A protein surface that mixes charged side chains, aromatic rings and exposed backbone poses a problem of compensation: each polar group that a binder takes away from water needs a new partner, and each nonpolar group needs a close fit. Here a nanobody faces such a surface on a CobQ/CobB/MinD/ParA nucleotide binding domain-containing protein. All structures and effects on binding are computed predictions, not measurements.

Target sequence: MEFSGSLVNKGFTIAVSGKGGVGKTGLSALLIRCLSRKGYVLAIDADPDSNLPHALGMTVRKSVGDIRETIMHAPARSPEAANKGGAFQTALHEIVEEGDNNIDLLVMGRPEGEGCYCPVNNILRQVIDAKANSYDFTVIDCEAGLEHLSRRTTRDVDLMIAVSDATWNGLLTAKRVKDLAKELVVNFSEVMLIANKVTDETRPGLERMVQENGLEITAYVPYDPQIALADALGKPIIELPEDSPASIAVVQVCEKISERATR

Starting nanobody: QVQLVESGGGLVQSGDSLRLSCTASGRSFSRYRMGWYRQAPGKRRELVADIFGDVRTRYADSVKGRFTISRDNTKDTVYLQMNSLKPEDTAVYYCNAYHPARDKDYWGKGTQVTVSS

The predicted pose of the binder on its target:
């Protein structure tokens, strides 16, 4: 009996970018939680200065950086040294950390030592090519800049979310990321700007400045004292109450994403 | 590894209903995308329906509105409710479990569904 195997379903890939301190990783965790109720989610921790595993309440055994380091130092006549690309692809399937509630996690890590400088965007592209079609959604928690969003990598990203805090300088930085993505002639379906940690006191002035300068903000996520408390106590952000202000706002973002993924 | 056992197939008349069941043995049933495929004689196996996570479902156009996939993670079982059956639905129906983290498929032995006019 011949089988065609399972149908390959092209997943929807989201890159979340933001400067340190804007709450990007917490936003990513809440988004992943919401999307996991709609399908299988691959979370990718691609920011060595963030802690997406902790935000998701997950532990990680090995990173992508670890397996590339092992393969790069394989004995010269070993099968791994002869076919480093194939060995890497095989090892990726083994290091995915399986979570609860339809969330799997992959950590890119930071290669350590000499000769471990691989272009992060090239490695991330290999990961996306290998894994993203196996999931309904892939959420990549990225560094602030475009170091991992090259012309080759961003071709496979359906949505870019640039996260800013509720400051004018933060919004300008996020706008530069959006503008640079357009200049790189990348194949985005859409780019969203999200202002995070917005308060009742700052929102009217922020909205005025946004309008005066021709920015388009897709969503305002309120400052949430329960996130600050969770961070202080070392609690995973994914456990944030569903009725907290940030949780409610992120659900609305998640619905917009889900609608675009189905069109 | 997981083993899949289908049941509920049989011979029915056009317009009848059948409910297929597939019970999985093995660990972590909730981790799998579960699906039903079918293969008529001389044809390639085709997706009928699959289900991820909570209730996200996908259906072949030829069965939309007539078939419903569901799962019960407490019983490690996936179901296919087939209503308004047509002779064109005659096939061997296979249960599939796909593990996205490991990129692995598992298949049942299949159950025959025959719809007479």
């Amino acid at each position: 009996m011949e089988f065609s195997g399972s149908l390959v379903n092209k997943g929807f890939t989201i890159a979340v970018s933001g400067k340190g301190g804007v709450g990007k990783t917490g936003l990513s965790a809440l988004l992943i939680r919401c999307l996991s109720r709609k399908g299988y989610v691959l979370a990718i921790d691609a920011d060595p200065d963030s802690n997406l595993p902790h935000a998701l309440g997950m532990t990680v055994r090995k990173s992508v950086g670890d397996i590339r380091e092992t393969i790069m130092h394989a004995p010269a006549r070993s099968p791994e040294a002869a076919n480093k690309g194939g060995a890497f692809q095989t090892a990726l399937h083994e290091i995915v950390e399986e979570g609860d509630n339809n969330i799997d996690l992959l950590v890119m890590g930071r290669p350590e030592g000499e000769g471990c400088y691989c272009p992060v965007n090239n490695i991330l592209r290999q990961v996306i090519d290998a894994k993203a079609n196996s999931y309904d959604f892939t959420v990549i928690d990225c560094e602030a800049g475009l170091e991992h969003l090259s012309r080759r990598t961003t071709r496979d990203v359906d949505l870019m979310i640039a996260v800013s805090d509720a400051t004018w300088n933060g919004l300008l930085t996020a706008k530069r990321v959006k503008d640079l993505a357009k200049e790189l002639v990348v194949n985005f379906s859409e780019v969203m700007l999200i202002a995070n940690k917005v308060t009742d006191e700052t929102r009217p002035g922020l909205e005025r400045m946004v309008q005066e300068n021709g920015l388009e903000i897709t969503a305002y996520v309120p400052y949430d004292p329960q996130i600050a408390l969770a961070d202080a106590l070392g609690k995973p952000i994914i456990e944030l109450p569903e009725d907290s202000p940030a949780s409610i706002a992120v659900v609305q973002v998640c619905e917009k994403i889900s609608e675009r993924a189905t069109r | 590894q997981v083993q899949l056992v289908e049941s509920g197939g049989g011979l029915v008349q056009s317009g009848d209903s059948l409910r297929l069941s597939c019970t999985a043995s093995g660990r972590s049933f909730s981790r799998y995308r579960m699906g039903w495929y079918r293969q008529a004689p001389g044809k390639r196996r085709e997706l009928v329906a699959d289900i991820f996570g909570d209730v996200r479902t996908r259906y072949a156009d030829s069965v939309k509105g007539r078939f419903t996939i569901s799962r019960d993670n407490t019983k490690d079982t996936v179901y296919l409710q087939m209503n308004s059956l047509k002779p064109e639905d005659t096939a061997v129906y296979y249960c599939n479990a796909y593990h996205p983290a490991r990129d692995k498929d598992y298949w049942g032995k299949g159950t025959q569904v025959t719809v007479s006019s």

Numbering is sequential along each chain rather than by an antibody scheme, and every swap is in the binder. The starting nanobody, which has no reliably predicted binding mode, is the first lead.

## Design 1

Gly53 to Ser in CDR2 is paired with Arg102 to Tyr in CDR3; neither old residue has assignable contacts. The result is a predicted loss, and the start remains the current lead. This variant also lacks a credible placement, so contacts offer no explanation.

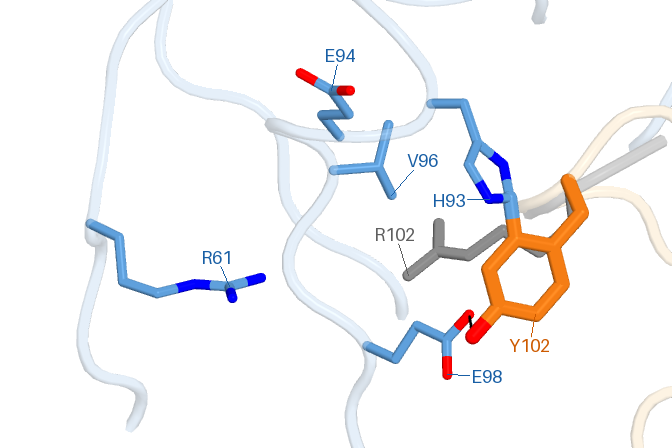
Arg102 to Tyr near target His93, Val96 and Glu98, with the old side chain gray, the new one orange and target residues blue. These views use one predicted model apiece and draw its polar contacts as dashes; the text follows the consensus of the predictions, so the two can differ.

## Design 2

Two CDR2 residues, likewise without defined contacts, change: Phe52 to Val and Arg56 to Val. A large predicted gain makes this the current lead. The binder now docks, with Val52 against target Tyr40 and Asn102, while Val56 has no stable partner. Smaller side chains may let the loop approach the surface, though the two swaps cannot be credited separately.

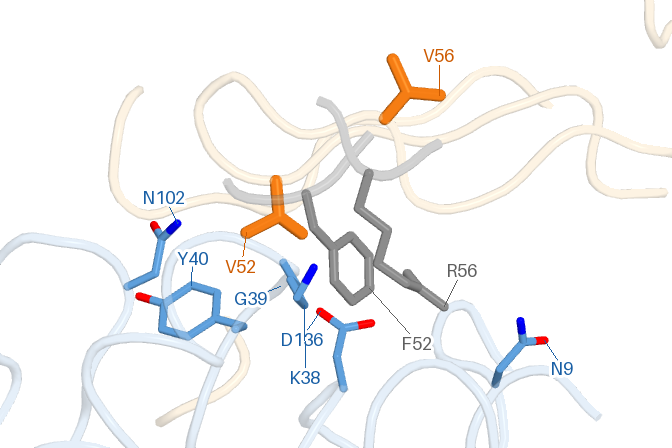
Phe52 to Val and Arg56 to Val, with target Lys38, Tyr40 and Asn102.

## Design 3

Tyr98 to Ile replaces a CDR3 ring that lies against target Leu7 and Ser134 and hydrogen-bonds to the latter. This brings a predicted loss. Ile98 holds no lasting contact, probably because the shorter, branched side chain cannot span the same gap.

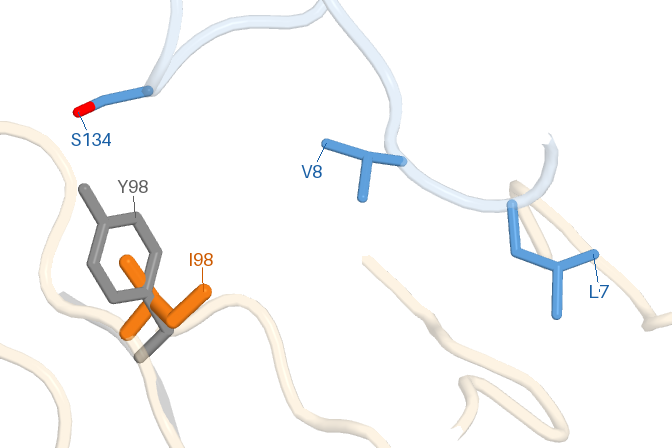
Tyr98 to Ile, with target Leu7, Val8 and Ser134.

## Design 4

Val52 to Tyr and Arg58 to Phe alter CDR2, where the valine meets target Tyr40 and Asn102 and the arginine meets Val8 and Asn9. The predicted loss is large, and no trustworthy complex remains. A ring at 52 may crowd the interface, as the original Phe may have done, but the swap at 58 could also be responsible.

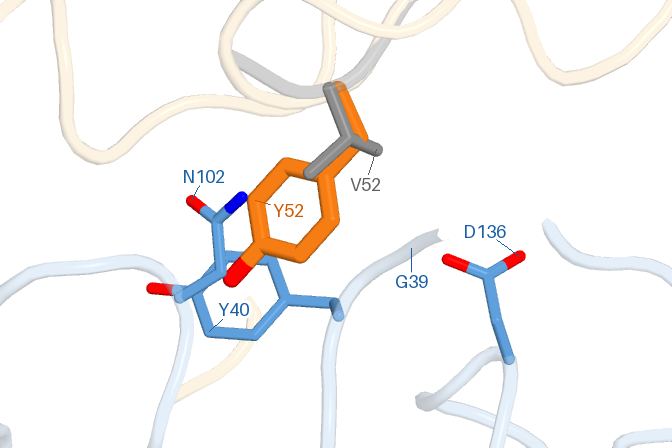
Val52 to Tyr, overlaid on the earlier design's pose, with target Tyr40, Asn102 and Asp136.

## Design 5

The CDR3 swaps are Pro100 to Glu and Asp103 to Glu. The proline nestles against target Tyr40, Ser134 and Tyr135, with a backbone hydrogen bond to Lys131; the aspartate only grazes His93 and Ser134. A large predicted loss follows, and docking becomes uncertain. Burying a carboxylate among aromatic rings is a plausible cost, although this pair does not isolate it.

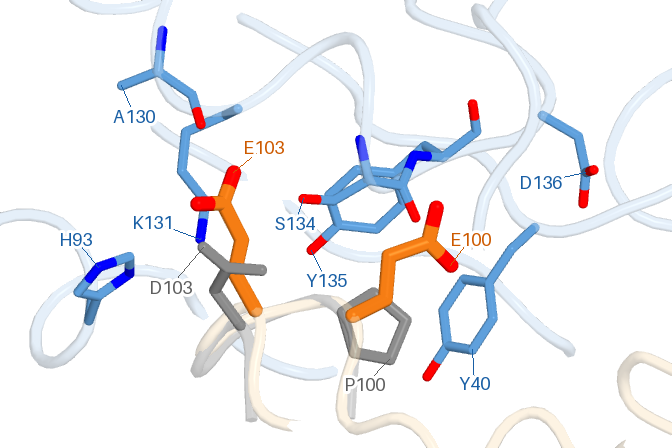
Pro100 to Glu and Asp103 to Glu, overlaid on the earlier pose, with target Tyr40, His93 and Tyr135.

## Design 6

Val55 to Ser changes a CDR2 residue resting on target Arg37 and Lys38. Predicted binding is essentially unchanged, and design 2 stays the current lead. Ser55 disengages, but binder Val56 takes over both contacts, which may compensate. CDR3 also trades one backbone hydrogen bond for another.

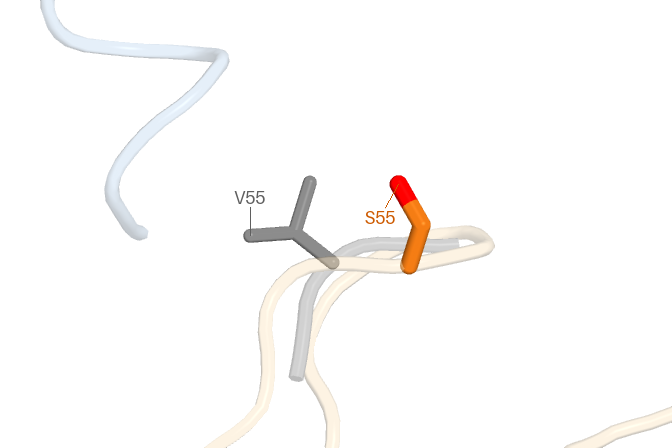
Val55 to Ser, with the old binder overlaid on the new pose and no target residue near enough to draw.

## Design 7

This design combines Arg33 to Thr, Asp50 to Thr, Tyr98 to Phe and Asp105 to Ala. Arg33 in CDR1 forms a salt bridge with target Asp136, Tyr98 contacts target Leu7 and Ser134, and neither binder aspartate has a steady partner. Together they give a large predicted loss, with no dependable binding mode. Removal of the salt bridge is a likely contributor, though it is not tested alone.

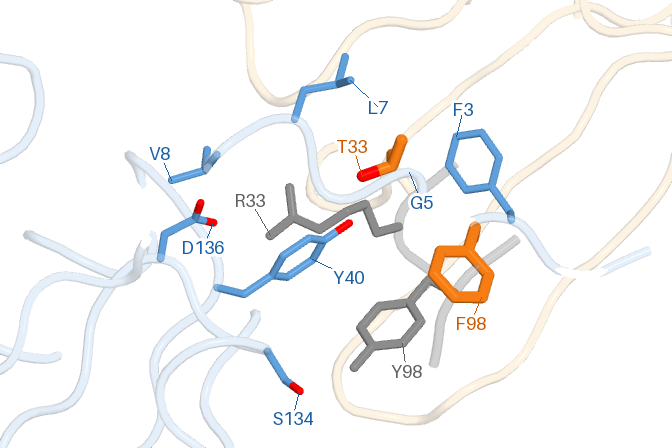
Arg33 to Thr and Tyr98 to Phe, with target Leu7, Ser134 and Asp136.

## Design 8

His99 to Arg changes a CDR3 residue lying against target Glu98. The swap yields a predicted gain and becomes the current lead. Arg99 keeps that contact and adds a salt bridge, probably because arginine is longer and, unlike histidine, reliably charged. Nearby, binder Ala101 gains a backbone hydrogen bond to target Tyr135, while binder Arg31 loses its bond to target Gly99.

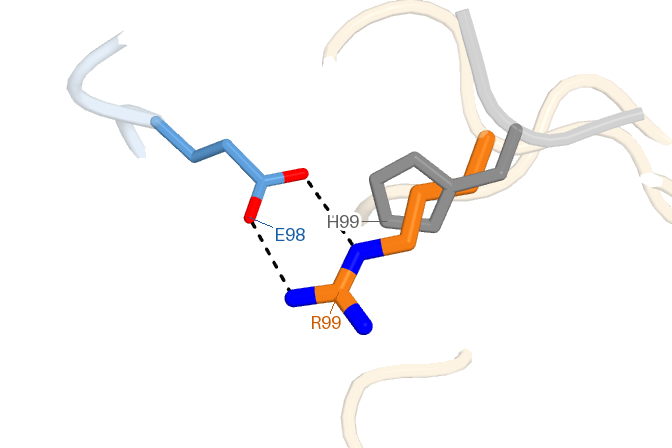
His99 to Arg, with target Glu98.

## Design 9

The swaps are Ser28 to Asp in CDR1, and Tyr98 to Phe, Asp103 to Gly and Lys104 to Glu in CDR3. Tyr98 now touches target Ser6 and Ser134, hydrogen-bonding to the latter, and Asp103 lies on target His93; the other two make no consistent contact. The outcome is a predicted gain, and all four pass into the current lead.

Phe98 still meets target Ser134, so the hydroxyl seems dispensable. Gly103 brushes target His93 and Lys131, while Asp28 and Glu104 stay free. Binder Arg31 recovers its bond to target Gly99, and the Val52 backbone gains one to target Asn102. The loops may settle better, but no single swap can claim the effect.

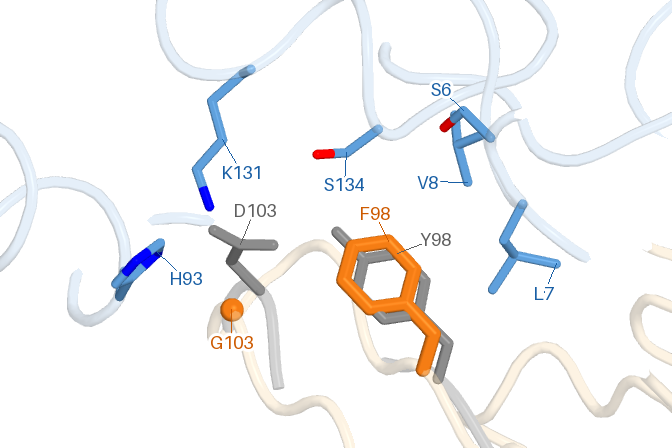
Tyr98 to Phe and Asp103 to Gly, with target Ser6, His93 and Ser134.

## Design 10

Arg31 to Leu replaces a CDR1 side chain that lies along target Glu98 and hydrogen-bonds to the Gly99 backbone. Here the models show a predicted loss. Leu31 touches target Asp100 and bonds through its backbone to Tyr40, while binder Val52 loses its bond to target Asn102. A hydrocarbon side chain appears to suit this acidic stretch less well than arginine.

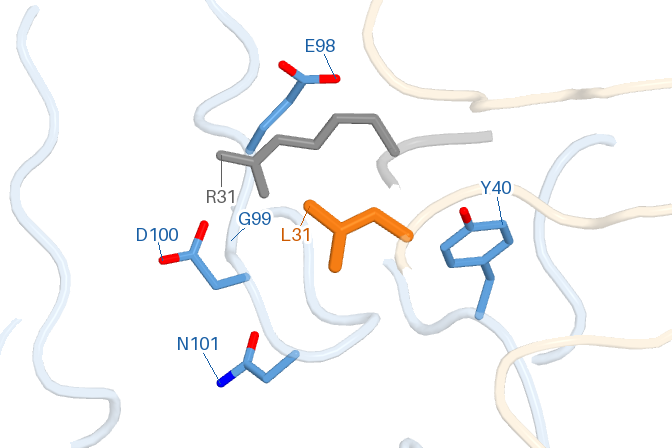
Arg31 to Leu, with target Tyr40, Glu98, Gly99 and Asp100.

## Design 11

Asp50 to Ile accompanies Phe98 to Met, Arg99 to His and Pro100 to Trp. Asp50 has no regular partner, but the CDR3 trio contacts target Ser134, Glu98 and the Tyr40/Tyr135 patch, respectively. The combination produces a large predicted loss, and the binder can no longer be placed reliably. Undoing the salt bridge at 99 probably contributes, and tryptophan may be too bulky at 100.

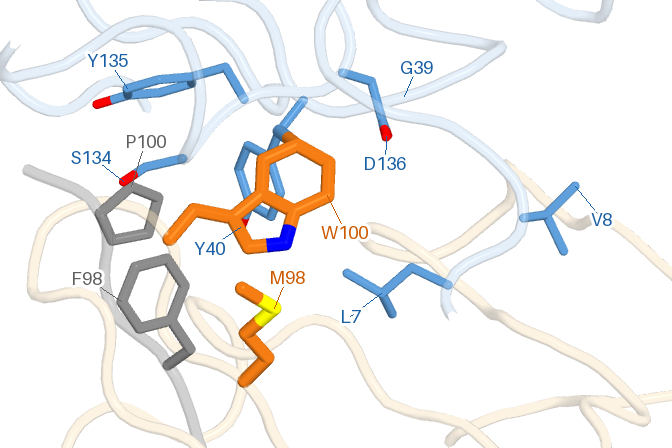
Pro100 to Trp and Phe98 to Met, with target Tyr40, Ser134 and Tyr135.

## Design 12

This design carries Asp28 to Asn, Val52 to Ile, Thr57 to Pro and Gly103 to Asp. Val52 engages target Tyr40 and Asn102, Thr57 skims Lys38, Gly39 and Asp136, Gly103 skims His93 and Lys131, and Asp28 is free. The predicted loss is large.

Ile52 adds contact with target Gly39 but lacks the backbone bond to Asn102, and Pro57 and Asn28 have no stable partners. Asp103 meets target His93, and binder Arg58 gains a salt bridge to target Asp136. These contacts hardly explain so large an effect; proline may strain CDR2.

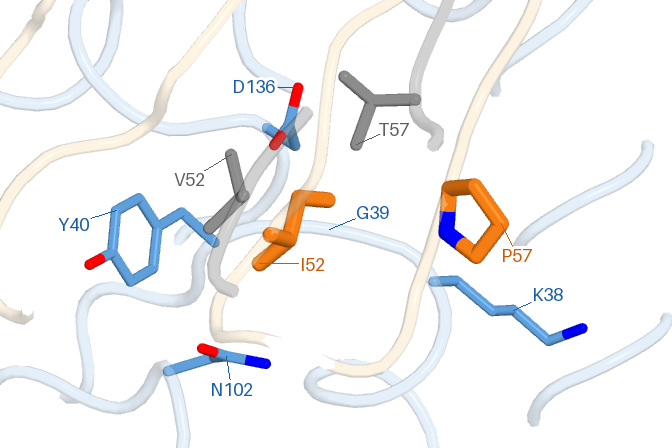
Val52 to Ile and Thr57 to Pro, with target Gly39, Tyr40 and Asn102.

## Design 13

Arg58 to Asn and Phe98 to Pro replace residues resting on target Leu7 and Ser134, respectively. A large predicted loss results, and the binder shifts. Asn58 loses contact, Pro98 meets target Tyr40, and binder Arg31 leaves target Glu98 and Gly99 for a position near the like-charged Arg37. Shortening two supports, with proline also constraining CDR3, may unseat the binder.

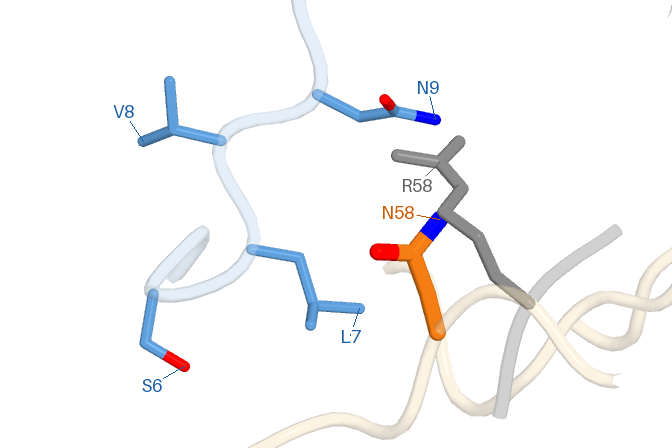
Arg58 to Asn, with target Ser6, Leu7, Val8 and Asn9.

## Design 14

Phe98 to Val and Arg99 to Leu change the residues that touch target Ser134 and form a salt bridge with target Glu98. The pair gives a predicted loss. Val98 only grazes target Ser6, and Leu99 only grazes Tyr40. Binder Ala101 and Arg102 also lose hydrogen bonds, suggesting that the ring and the charge help hold the rest of CDR3 in place.

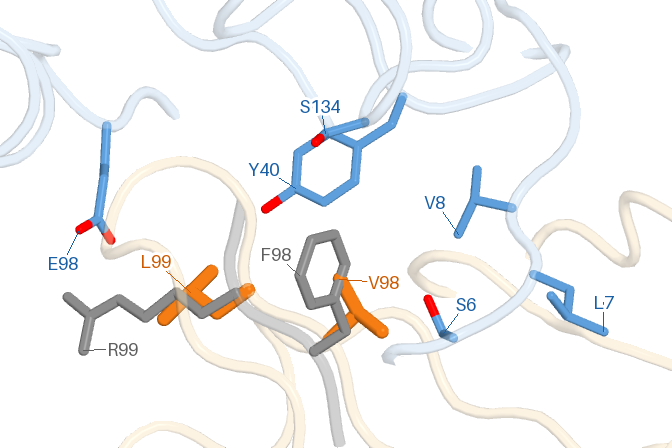
Phe98 to Val and Arg99 to Leu, with target Ser6, Tyr40, Glu98 and Ser134.

## Design 15

Pro100 to His revisits the residue against target Tyr40, Ser134 and Tyr135, whose backbone bonds to Lys131. There is no clear predicted change, so the current lead stands. His100 keeps both tyrosine contacts and the Lys131 bond, and adds a hydrogen bond to the target Ser134 backbone. Binder Val52 loses its bond to target Asn102, which may offset this. Proline itself seems not to be required.

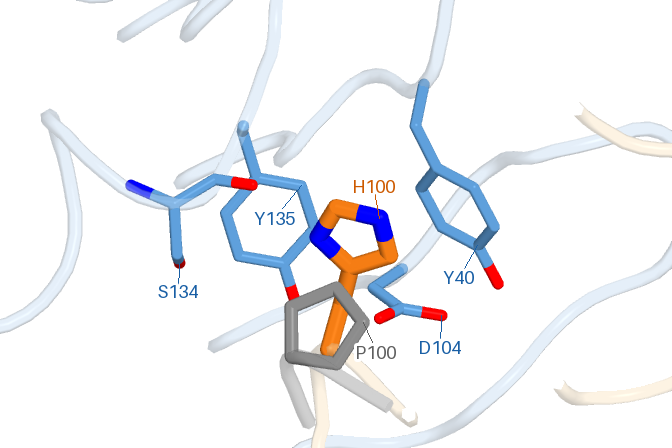
Pro100 to His, with target Tyr40, Ser134 and Tyr135.

## Design 16

Arg31 to Phe joins Asp50 to Tyr, Gly53 to Thr and Thr57 to Leu. Arg31 engages target Glu98 and Gly99, Gly53 and Thr57 lightly touch the target near Asn102 and Lys38, respectively, and Asp50 has no steady partner. The result is a large predicted loss.

In a shifted complex, Phe31 meets target Tyr40 and Asp100, Tyr50 reaches Leu7, Thr53 grazes Asn102, and Leu57 disengages. Binder Arg33 gives up target Asp136, and Val52 leaves target Asn102. The added bulk seems to displace more useful contacts than it creates.

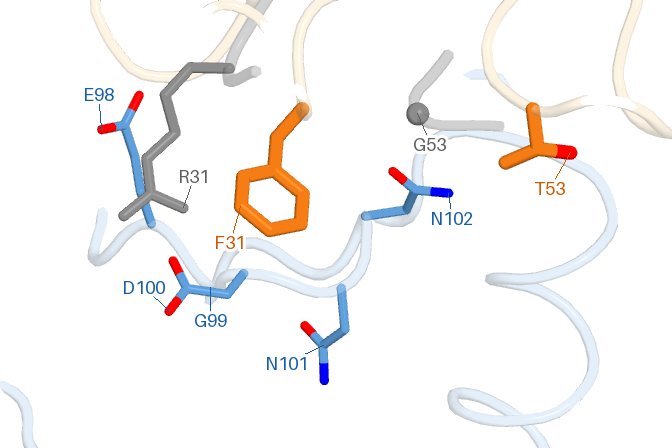
Arg31 to Phe and Gly53 to Thr, with target Glu98, Asp100 and Asn102.

## What the predictions favor

Design 9 is the best overall, with a confidently modelled interface and a large predicted gain over the start. It carries Ser28 to Asp, Phe52 to Val, Arg56 to Val, Tyr98 to Phe, His99 to Arg, Asp103 to Gly and Lys104 to Glu.

Final sequence: QVQLVESGGGLVQSGDSLRLSCTASGRDFSRYRMGWYRQAPGKRRELVADIVGDVVTRYADSVKGRFTISRDNTKDTVYLQMNSLKPEDTAVYYCNAFRPARGEDYWGKGTQVTVSS

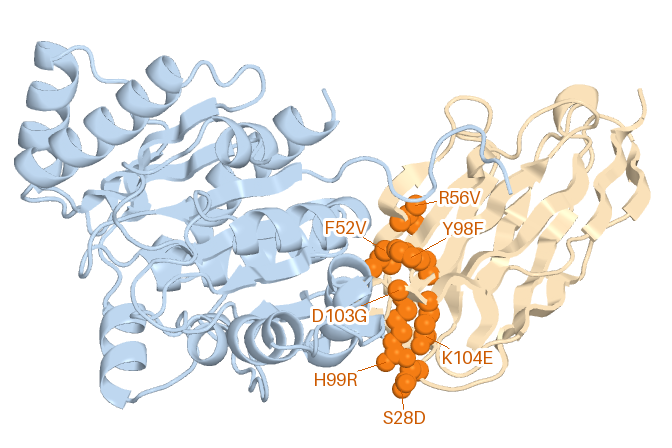
The final complex, with the target pale blue, the binder pale orange and side chains that differ from the start as orange spheres.

The predictions favor arginines facing the target's acidic residues. Binder Arg31, Arg99 and Arg102 converge on target Glu98, and Arg33 pairs with target Asp136; single swaps support the choices at 31 and 99.

Shape appears to matter between these charges. The models favor a compact valine at binder 52 against target Tyr40 and Asn102, an aromatic ring at 98 against target Ser134, and a modest ring, Pro or His, at 100 against target Tyr40 and Tyr135. Binder Ala101 adds backbone hydrogen bonds, Arg58 rests on target Leu7, and position 55 tolerates serine. Framework Tyr37, Arg45, Glu46 and Trp107 contact the target's N-terminus, though no swap tests them.

The predictions argue against a nonpolar residue at 31 or an aliphatic one at 98. Less certainly, because the evidence comes from combined swaps, they also disfavor removing Arg33 or Arg58, enlarging Val52, and placing Glu or Trp at 100.